# Tuning a minibinder against a DUF6966 protein

The target is a DUF6966 domain-containing protein from Pseudomonadota, possibly represented here by just one domain.

Target sequence: MTELQQIQALLSRMADLLELAAQTDWASALERHREDLAATPELTKARILAMYGGMGSLNDLVLYKDHQPLPRENNEFDELRVRLYELCRAS

Starting 67-residue minibinder: MRRRVIRSQLSPGFSPEVVLYTVEVFSRRGRYPAEDILAVVEAFAEEHFSEEEYFEIMEGARGILYR

Predicted starting complex, target first:
Amino acid sequence: MTELQQIQALLSRMADLLELAAQTDWASALERHREDLAATPELTKARILAMYGGMGSLNDLVLYKDHQPLPRENNEFDELRVRLYELCRAS
Amino acid sequence: MRRRVIRSQLSPGFSPEVVLYTVEVFSRRGRYPAEDILAVVEAFAEEHFSEEEYFEIMEGARGILYR
């Protein structure tokens, strides 16, 4: 897979996890970035990296469904979040 | 905004166990001081739980944050 294809796959899987946890606004933002990445890769990577800044960012989410924790999904999301950051920064 | 972010991840529908899970996640991530996490949880538990559950939550939270 190309580097951009790897970023798109991470965004797609992360968006699926966010939808499962009813975080629809975050999921929509990631899907928009996935759609934009090929046409404007440098701008889109900068926008993705901006999601990691500040309080209330992507780093602060905990995934629940119906007031129950999603531990496996949350652990996966945390791993994907780290990988996405590394790919966007390195590329 | 720090305490508001922590509070945003708590719901009145949570059981004491899910509140403590949330404390564990915030503790593990290390993005916020233990005193801020504890202050939010204390106010939340006082507002939404019985006295017995409040003490259970606070004992658990201190154990997670200061172990």
């Amino acid at each position: 897979m190309t580097e951009l294809q790897q970023i798109q796959a991470l965004l797609s899987r992360m968006a699926d996890l966010l939808e499962l946890a009813a975080q629809t606004d975050w999921a929509s933002a990631l899907e928009r970035h996935r759609e934009d990445l090929a046409a404007t890769p440098e701008l889109t990577k900068a926008r993705i990296l901006a999601m990691y800044g500040g309080m209330g960012s992507l780093n602060d989410l905990v995934l629940y469904k119906d007031h129950q924790p999603l531990p496996r999904e949350n652990n996966e999301f945390d791993e994907l979040r780290v990988r996405l950051y590394e790919l966007c920064r390195a590329s | 905004m720090r305490r508001r972010v922590i509070r945003s991840q708590l719901s009145p529908g949570f059981s004491p166990e899910v509140v403590l899970y949330t404390v564990e996640v915030f503790s593990r991530r290390g993005r916020y001081p233990a005193e801020d996490i504890l202050a939010v949880v204390e106010a939340f538990a006082e507002e939404h739980f019985s006295e017995e559950e409040y003490f259970e939550i606070m004992e658990g939270a201190r154990g997670i944050l200061y172990r």

The site spans helices and loops. The target's Met55, Val62, Tyr64 and Pro69 offer nonpolar surface, while Asp60 and Asp78 supply negative charge, and His67 and exposed backbone groups can form hydrogen bonds.

Structures and outcomes are computed rather than measured, with binding changes reflecting how a prediction model rates each interface. Every swap is made in the binder and compared with the running best, initially the starting design.

## 1. T22Y

Thr22, in the binder's second helix, hydrogen-bonds to target Tyr64. Tyrosine here is predicted to be strongly deleterious. The variant cannot be placed reliably on the target, perhaps because the large ring does not fit these surroundings.

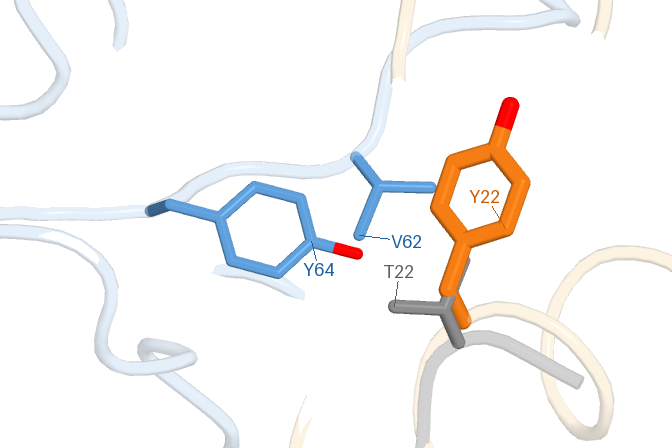
T22Y near target Val62 and Tyr64, with the old side chain gray, the new one orange and target residues blue. Throughout, dashed lines are the polar contacts of just the one model drawn; some don't hold up in repeat predictions, and the text doesn't count them.

## 2. V18Q

A helical turn earlier, binder Val18 rests against target Tyr64 and Pro69. The glutamine variant underperforms badly in silico. Its binding mode is uncertain, but a longer, polar side chain plausibly suits this nonpolar patch poorly.

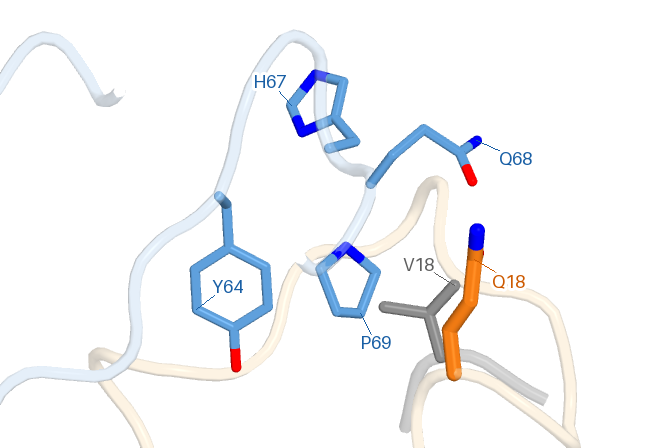
V18Q beside target Tyr64, His67, Gln68 and Pro69.

## 3. R2V

Arg2, in the binder's first helix, only grazes target Met55. Valine is computed to be unfavorable. It grazes the same residue, so the contacts do not explain the loss.

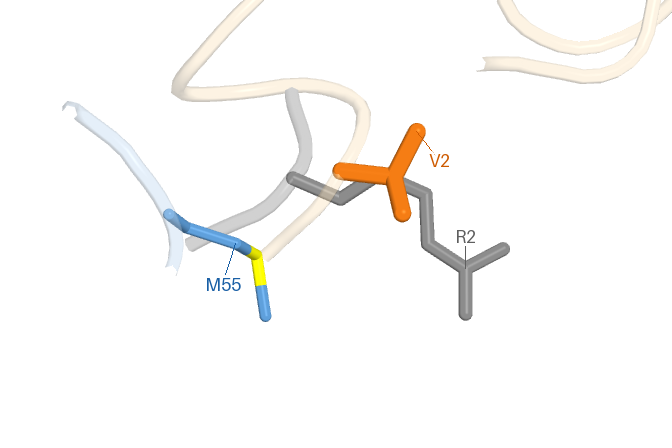
R2V beside target Met55.

## 4. R31V

The binder's loop residue Arg31 lies against target Asn59 and forms a salt bridge with Asp60. Swapping in valine is predicted to be very harmful. No dependable complex emerges, likely because a short, uncharged side chain cannot pair with the aspartate.

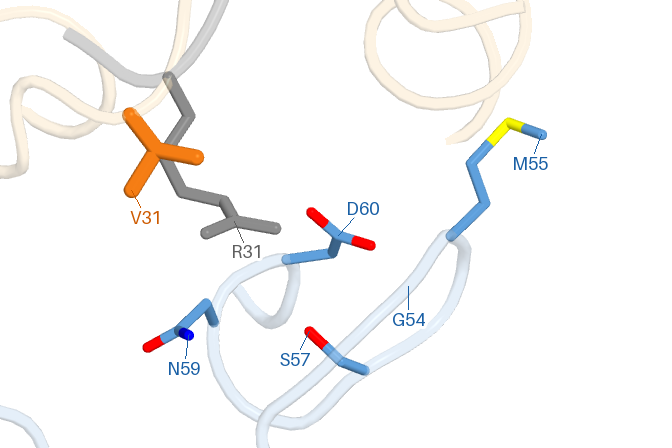
R31V with target Gly54, Met55, Ser57, Asn59 and Asp60.

## 5. G13Y

Gly13, in a binder loop, brushes target His67. Tyrosine is predicted to be neutral and is not kept. Its ring settles against His67, but binder Ser11 loses its hydrogen bond to that residue, so gain and loss may cancel.

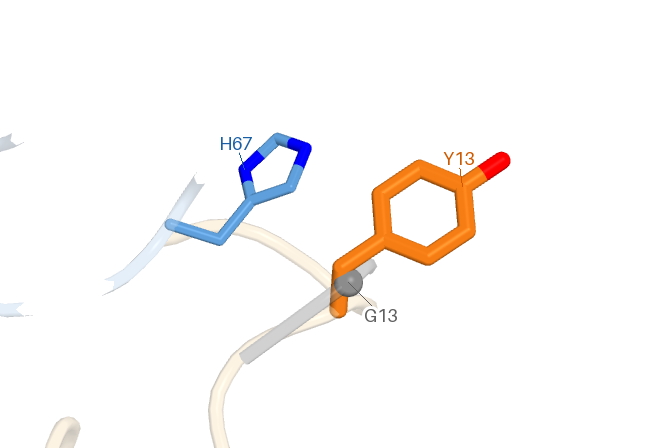
G13Y next to target His67.

## 6. V18A

Alanine shortens binder Val18, which contacts target Tyr64 and Pro69. The swap is predicted to be beneficial and enters the running best. Ala18 retains only the Pro69 contact, while binder Tyr21 gains packing against target Val62 and a hydrogen bond to Asn74. Less bulk probably lets the helix sit more snugly, consistent with the poor result for glutamine.

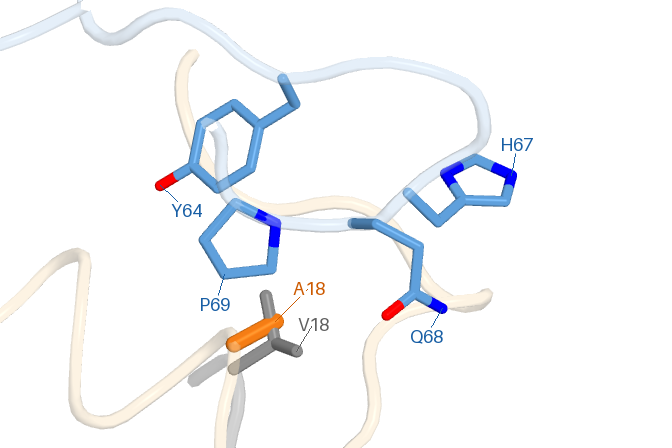
V18A beside target Tyr64, His67, Gln68 and Pro69.

## 7. S27N

Binder Ser27 belongs to the second helix but has no consistent target partner. Asparagine is predicted to be harmless, without benefit, and is left out. It does not engage the target either.

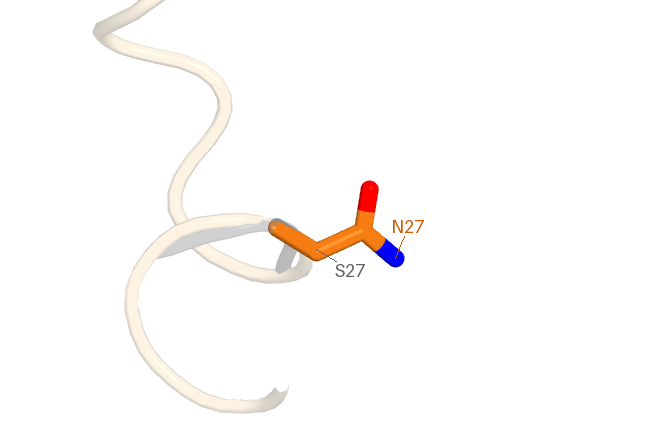
S27N, with no target residue close enough to draw.

## 8. F55R

Phe55, in the binder's fourth helix, makes no lasting contact with the target. Arginine is computed to be neutral and is not retained. It also stays off the interface, which may explain why such different chemistry matters so little.

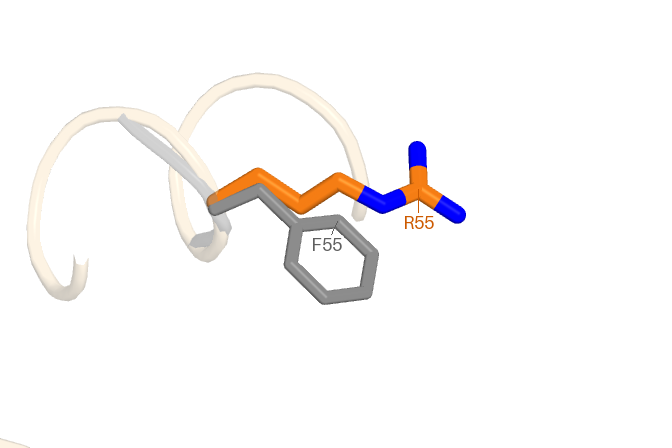
F55R, with no target residue within drawing range.

## 9. S27N/F55R

This trial combines the swaps at binder Ser27 and Phe55, neither a regular target contact. The pair is predicted to be neutral, leaving the running best unchanged. Even together, the new side chains find no stable partner on the target.

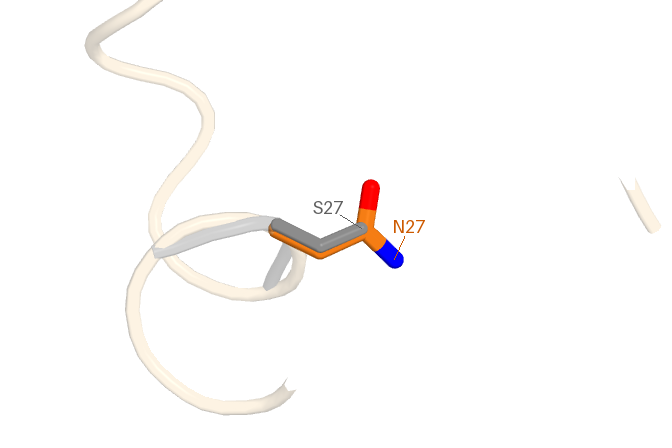
S27N in the paired variant, with no target residue near enough to show.

## 10. R31N/Y32N

In the running best, Arg31 hydrogen-bonds to the target's Gly54 backbone, touches Asn59 and pairs with Asp60. Binder Tyr32 covers target Met55 and Asp60, hydrogen-bonding to the latter. With asparagine at both positions, the design underperforms in silico.

Asn31 hydrogen-bonds to Asp60, which Asn32 hardly reaches, and binder Phe26 gains contact with target Asp60 and Val62. This apparently fails to repay the lost salt bridge and tyrosine contacts, though the swaps' effects cannot be separated.

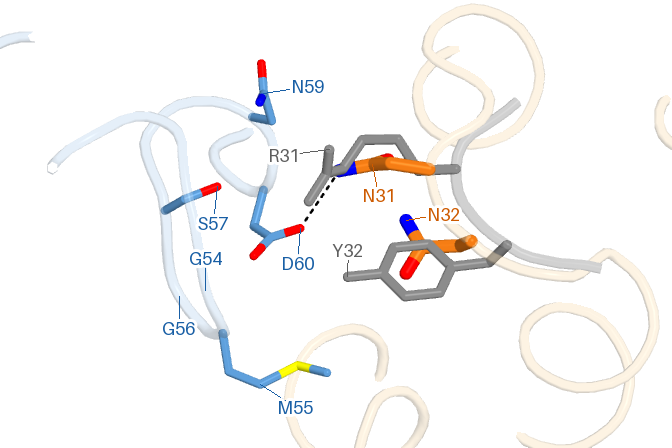
R31N/Y32N near target Gly54, Met55, Asn59 and Asp60.

## 11. F14H

From a binder loop, Phe14 leans on target Tyr64 and His67. Histidine is computed to be highly unfavorable. It keeps both partners, and binder Gln9 gains packing against target Leu61 and Val62, so the contacts offer no clear explanation. The smaller, more polar ring may bury less favorably.

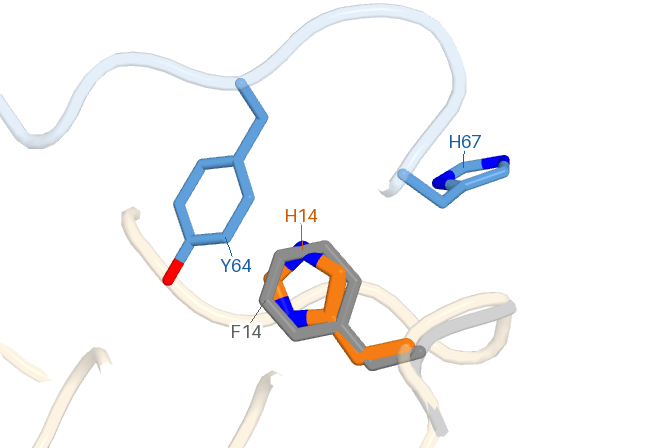
F14H against target Tyr64 and His67.

## 12. F14I/Y21W

Binder Phe14 touches target Tyr64 and His67, while binder Tyr21 spans target Val62, Pro69, Pro71 and Asn74, hydrogen-bonding to the last. The double swap underperforms by a wide margin in silico.

Ile14 keeps the same partners, and Trp21 adds Tyr64 but loses the Asn74 hydrogen bond. Binder Val25 leaves target Val62, although binder Gln9 gains contact with Leu61 and Val62, and the binder's Pro12 backbone bonds to His67. Losing the ring at 14, enlarging the one at 21, or both could be responsible.

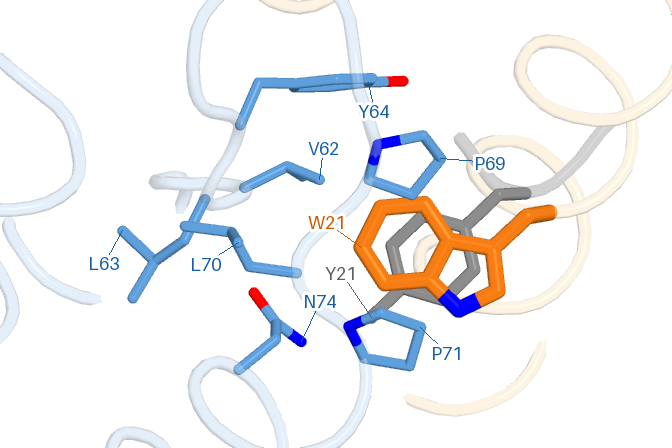
Y21W among target Val62, Tyr64, Pro69, Pro71 and Asn74.

## 13. T22F/R29Y

Binder Thr22 hydrogen-bonds to target Tyr64. Further along the helix, Arg29 bonds to the backbone of target Asn59 and Leu61 and forms a salt bridge with Asp78, close to the like-charged Arg81. Making both binder residues aromatic is predicted to be severely deleterious. The model finds no trustworthy arrangement. Loss of the arginine's polar network is a plausible cause, but Phe22 may contribute.

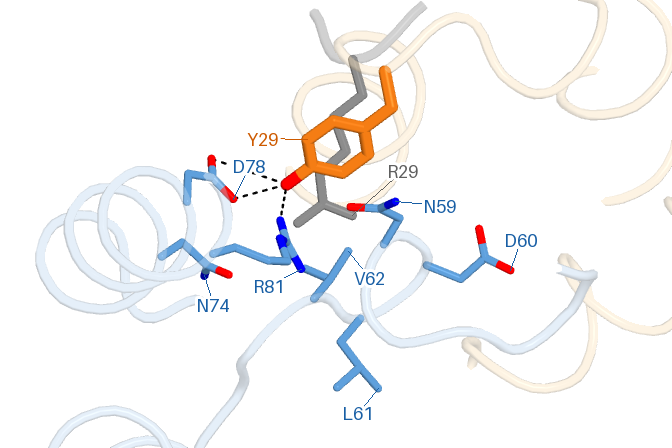
R29Y near target Asn59, Leu61, Asp78 and Arg81.

## 14. R28S

Arg28, on the binder's second helix, skims target Asn75 and Asp78. Serine is predicted to be neutral and is not adopted. It makes no persistent contact, suggesting that the arginine's light touch adds little in this design.

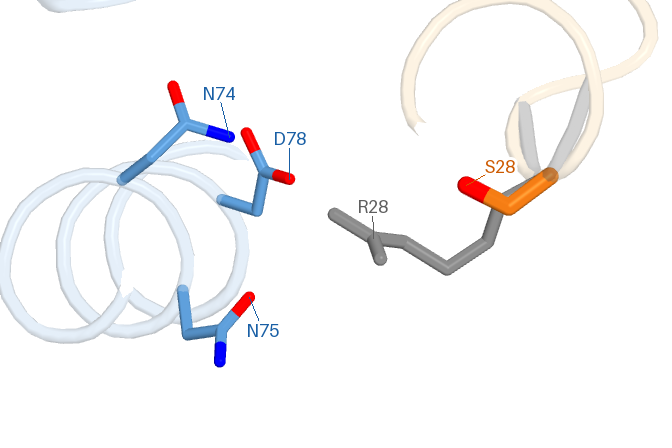
R28S near target Asn74, Asn75 and Asp78.

## 15. Y21N

Asparagine replaces binder Tyr21, which lies across target Val62, Pro69 and Pro71 and hydrogen-bonds to Asn74. The change is computed to be strongly unfavorable, and the binder's placement becomes uncertain. A small amide probably cannot cover this nonpolar surface and still reach Asn74.

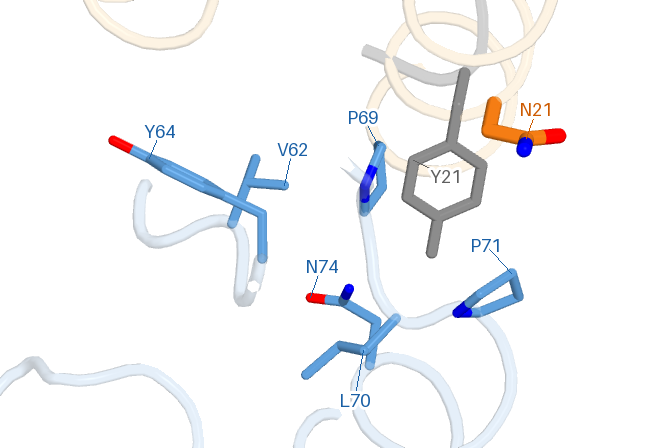
Y21N among target Val62, Tyr64, Pro69, Pro71 and Asn74.

## 16. R29K/Y32F

Binder Arg29 links the target's Asn59 and Leu61 backbone with Asp78, while binder Tyr32 touches target Met55 and hydrogen-bonds to Asp60. These conservative swaps are together predicted to be very harmful.

Lys29 preserves the salt bridge and the Asn59 bond but misses Leu61. Phe32 keeps the ring contacts without the Asp60 hydrogen bond. Charge and shape alone seem insufficient, though either missing bond could dominate.

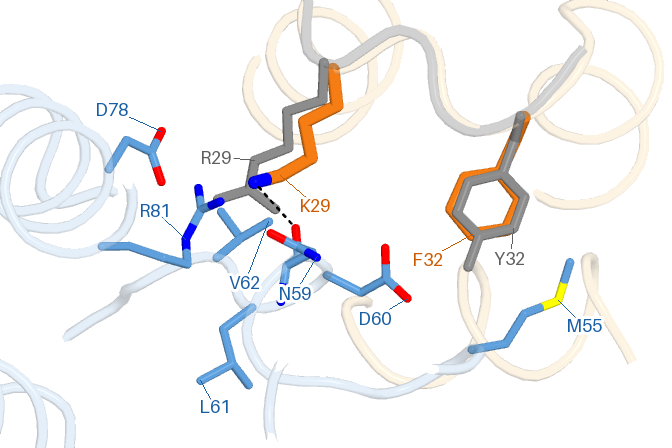
R29K/Y32F with target Met55, Asn59, Asp60, Leu61 and Asp78.

## 17. R2L/R29D

In the running best, Arg2 rests on target Met55, and Arg29 engages target Asn59, Leu61 and Asp78. The variant with leucine and aspartate greatly underperforms in silico, yielding no reliable docking geometry. Asp29 would likely repel Asp78, and its side chain cannot donate the arginine's hydrogen bonds. The share due to Leu2 is unknown.

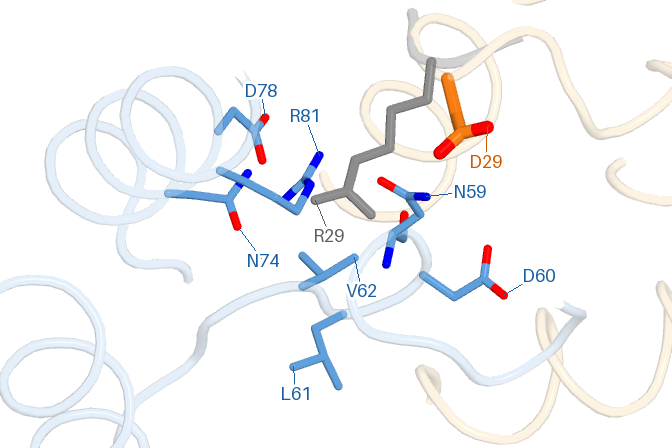
R29D, laid onto the earlier design's pose, near target Asn59, Leu61, Asp78 and Arg81.

## 18. T22Y/E56R

Binder Thr22 hydrogen-bonds to target Tyr64, whereas Glu56, in the binder's fourth helix, has no regular target partner. The pair of swaps is predicted to be highly beneficial, and both join the running best.

Tyr22 lies against target Val62 and Tyr64, with a backbone hydrogen bond to Tyr64, while Arg56 stays off the interface. Binder Ala18 also gains a backbone hydrogen bond to Tyr64, binder Gln9 bonds to the target's Asp60 backbone, and binder Phe26 meets Val62.

Recall that T22Y is strongly deleterious in silico beside Val18. Alanine at 18 may leave the room the ring needs, but E56R is never tested alone, so the credit cannot be assigned.

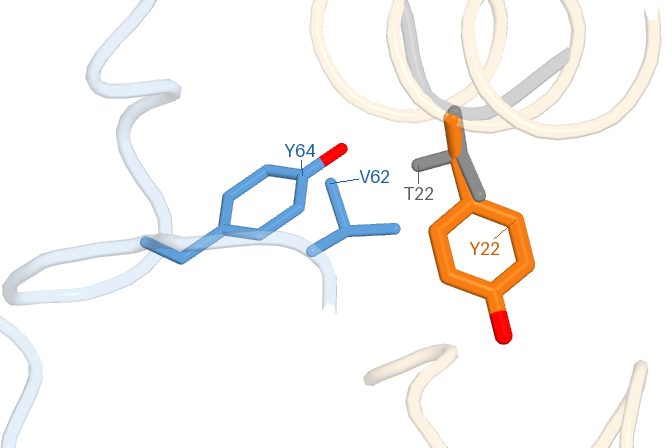
T22Y in the paired variant, beside target Val62 and Tyr64.

## 19. M1V/F26I

The binder's terminal Met1 contacts target Met55, and its helical Phe26 contacts target Val62. Shrinking both is computed to be very unfavorable. Val1 still meets Met55, but Ile26 scarcely reaches Val62. Binder Gln9 loses its bonds to the target's Asp60 and Val62 backbone, and binder Tyr22 its backbone bond to target Tyr64, although binder Tyr21 gains contact there. Phe26 may brace this network, but neither swap is isolated.

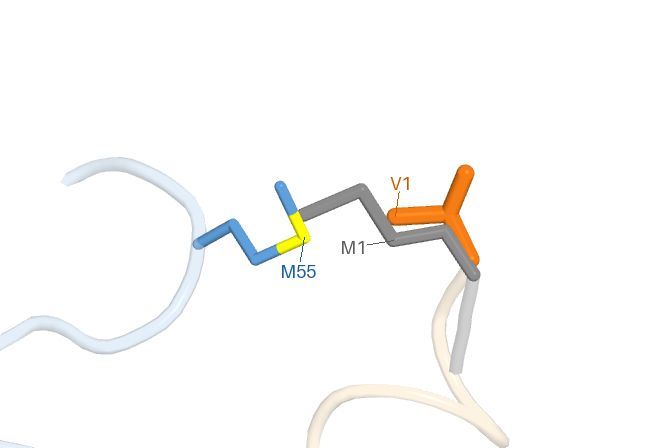
M1V beside target Met55.

## The best design and what the target wants

The overall best is V18A/T22Y/E56R, which far outperforms the starting design in silico and has a confidently predicted interface.

Final sequence: MRRRVIRSQLSPGFSPEAVLYYVEVFSRRGRYPAEDILAVVEAFAEEHFSEEEYFRIMEGARGILYR

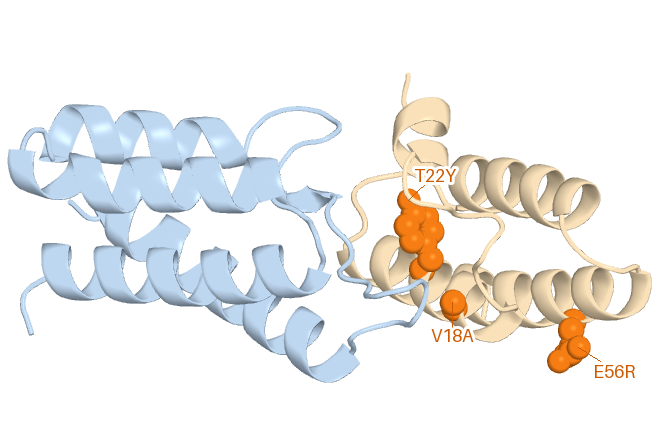
The final complex, with the target pale blue, the binder pale orange and side chains that differ from the start as orange spheres.

The predictions favor aromatic coverage of the target's Val62, Tyr64 and Pro69 region by binder Phe14, Tyr21, Tyr22 and probably Phe26. Binder position 18 does best with small alanine, and Tyr22 is favored only in the design that also carries Ala18 and Arg56.

The target's acidic residues and exposed backbone appear to want well-placed hydrogen-bond donors. Binder Arg29 serves target Asp78 and the Asn59 and Leu61 backbone, binder Arg31 and Tyr32 serve Asp60, and binder Gln9 holds the Asp60 and Val62 backbone.

The predictions argue against replacing binder Arg2, Arg29 or Arg31, placing a long polar side chain at 18, or exchanging the rings at 14 and 21. Even similar-looking substitutes can be costly. The swaps tried at binder positions 13, 27, 28 and 55 make little difference to predicted binding.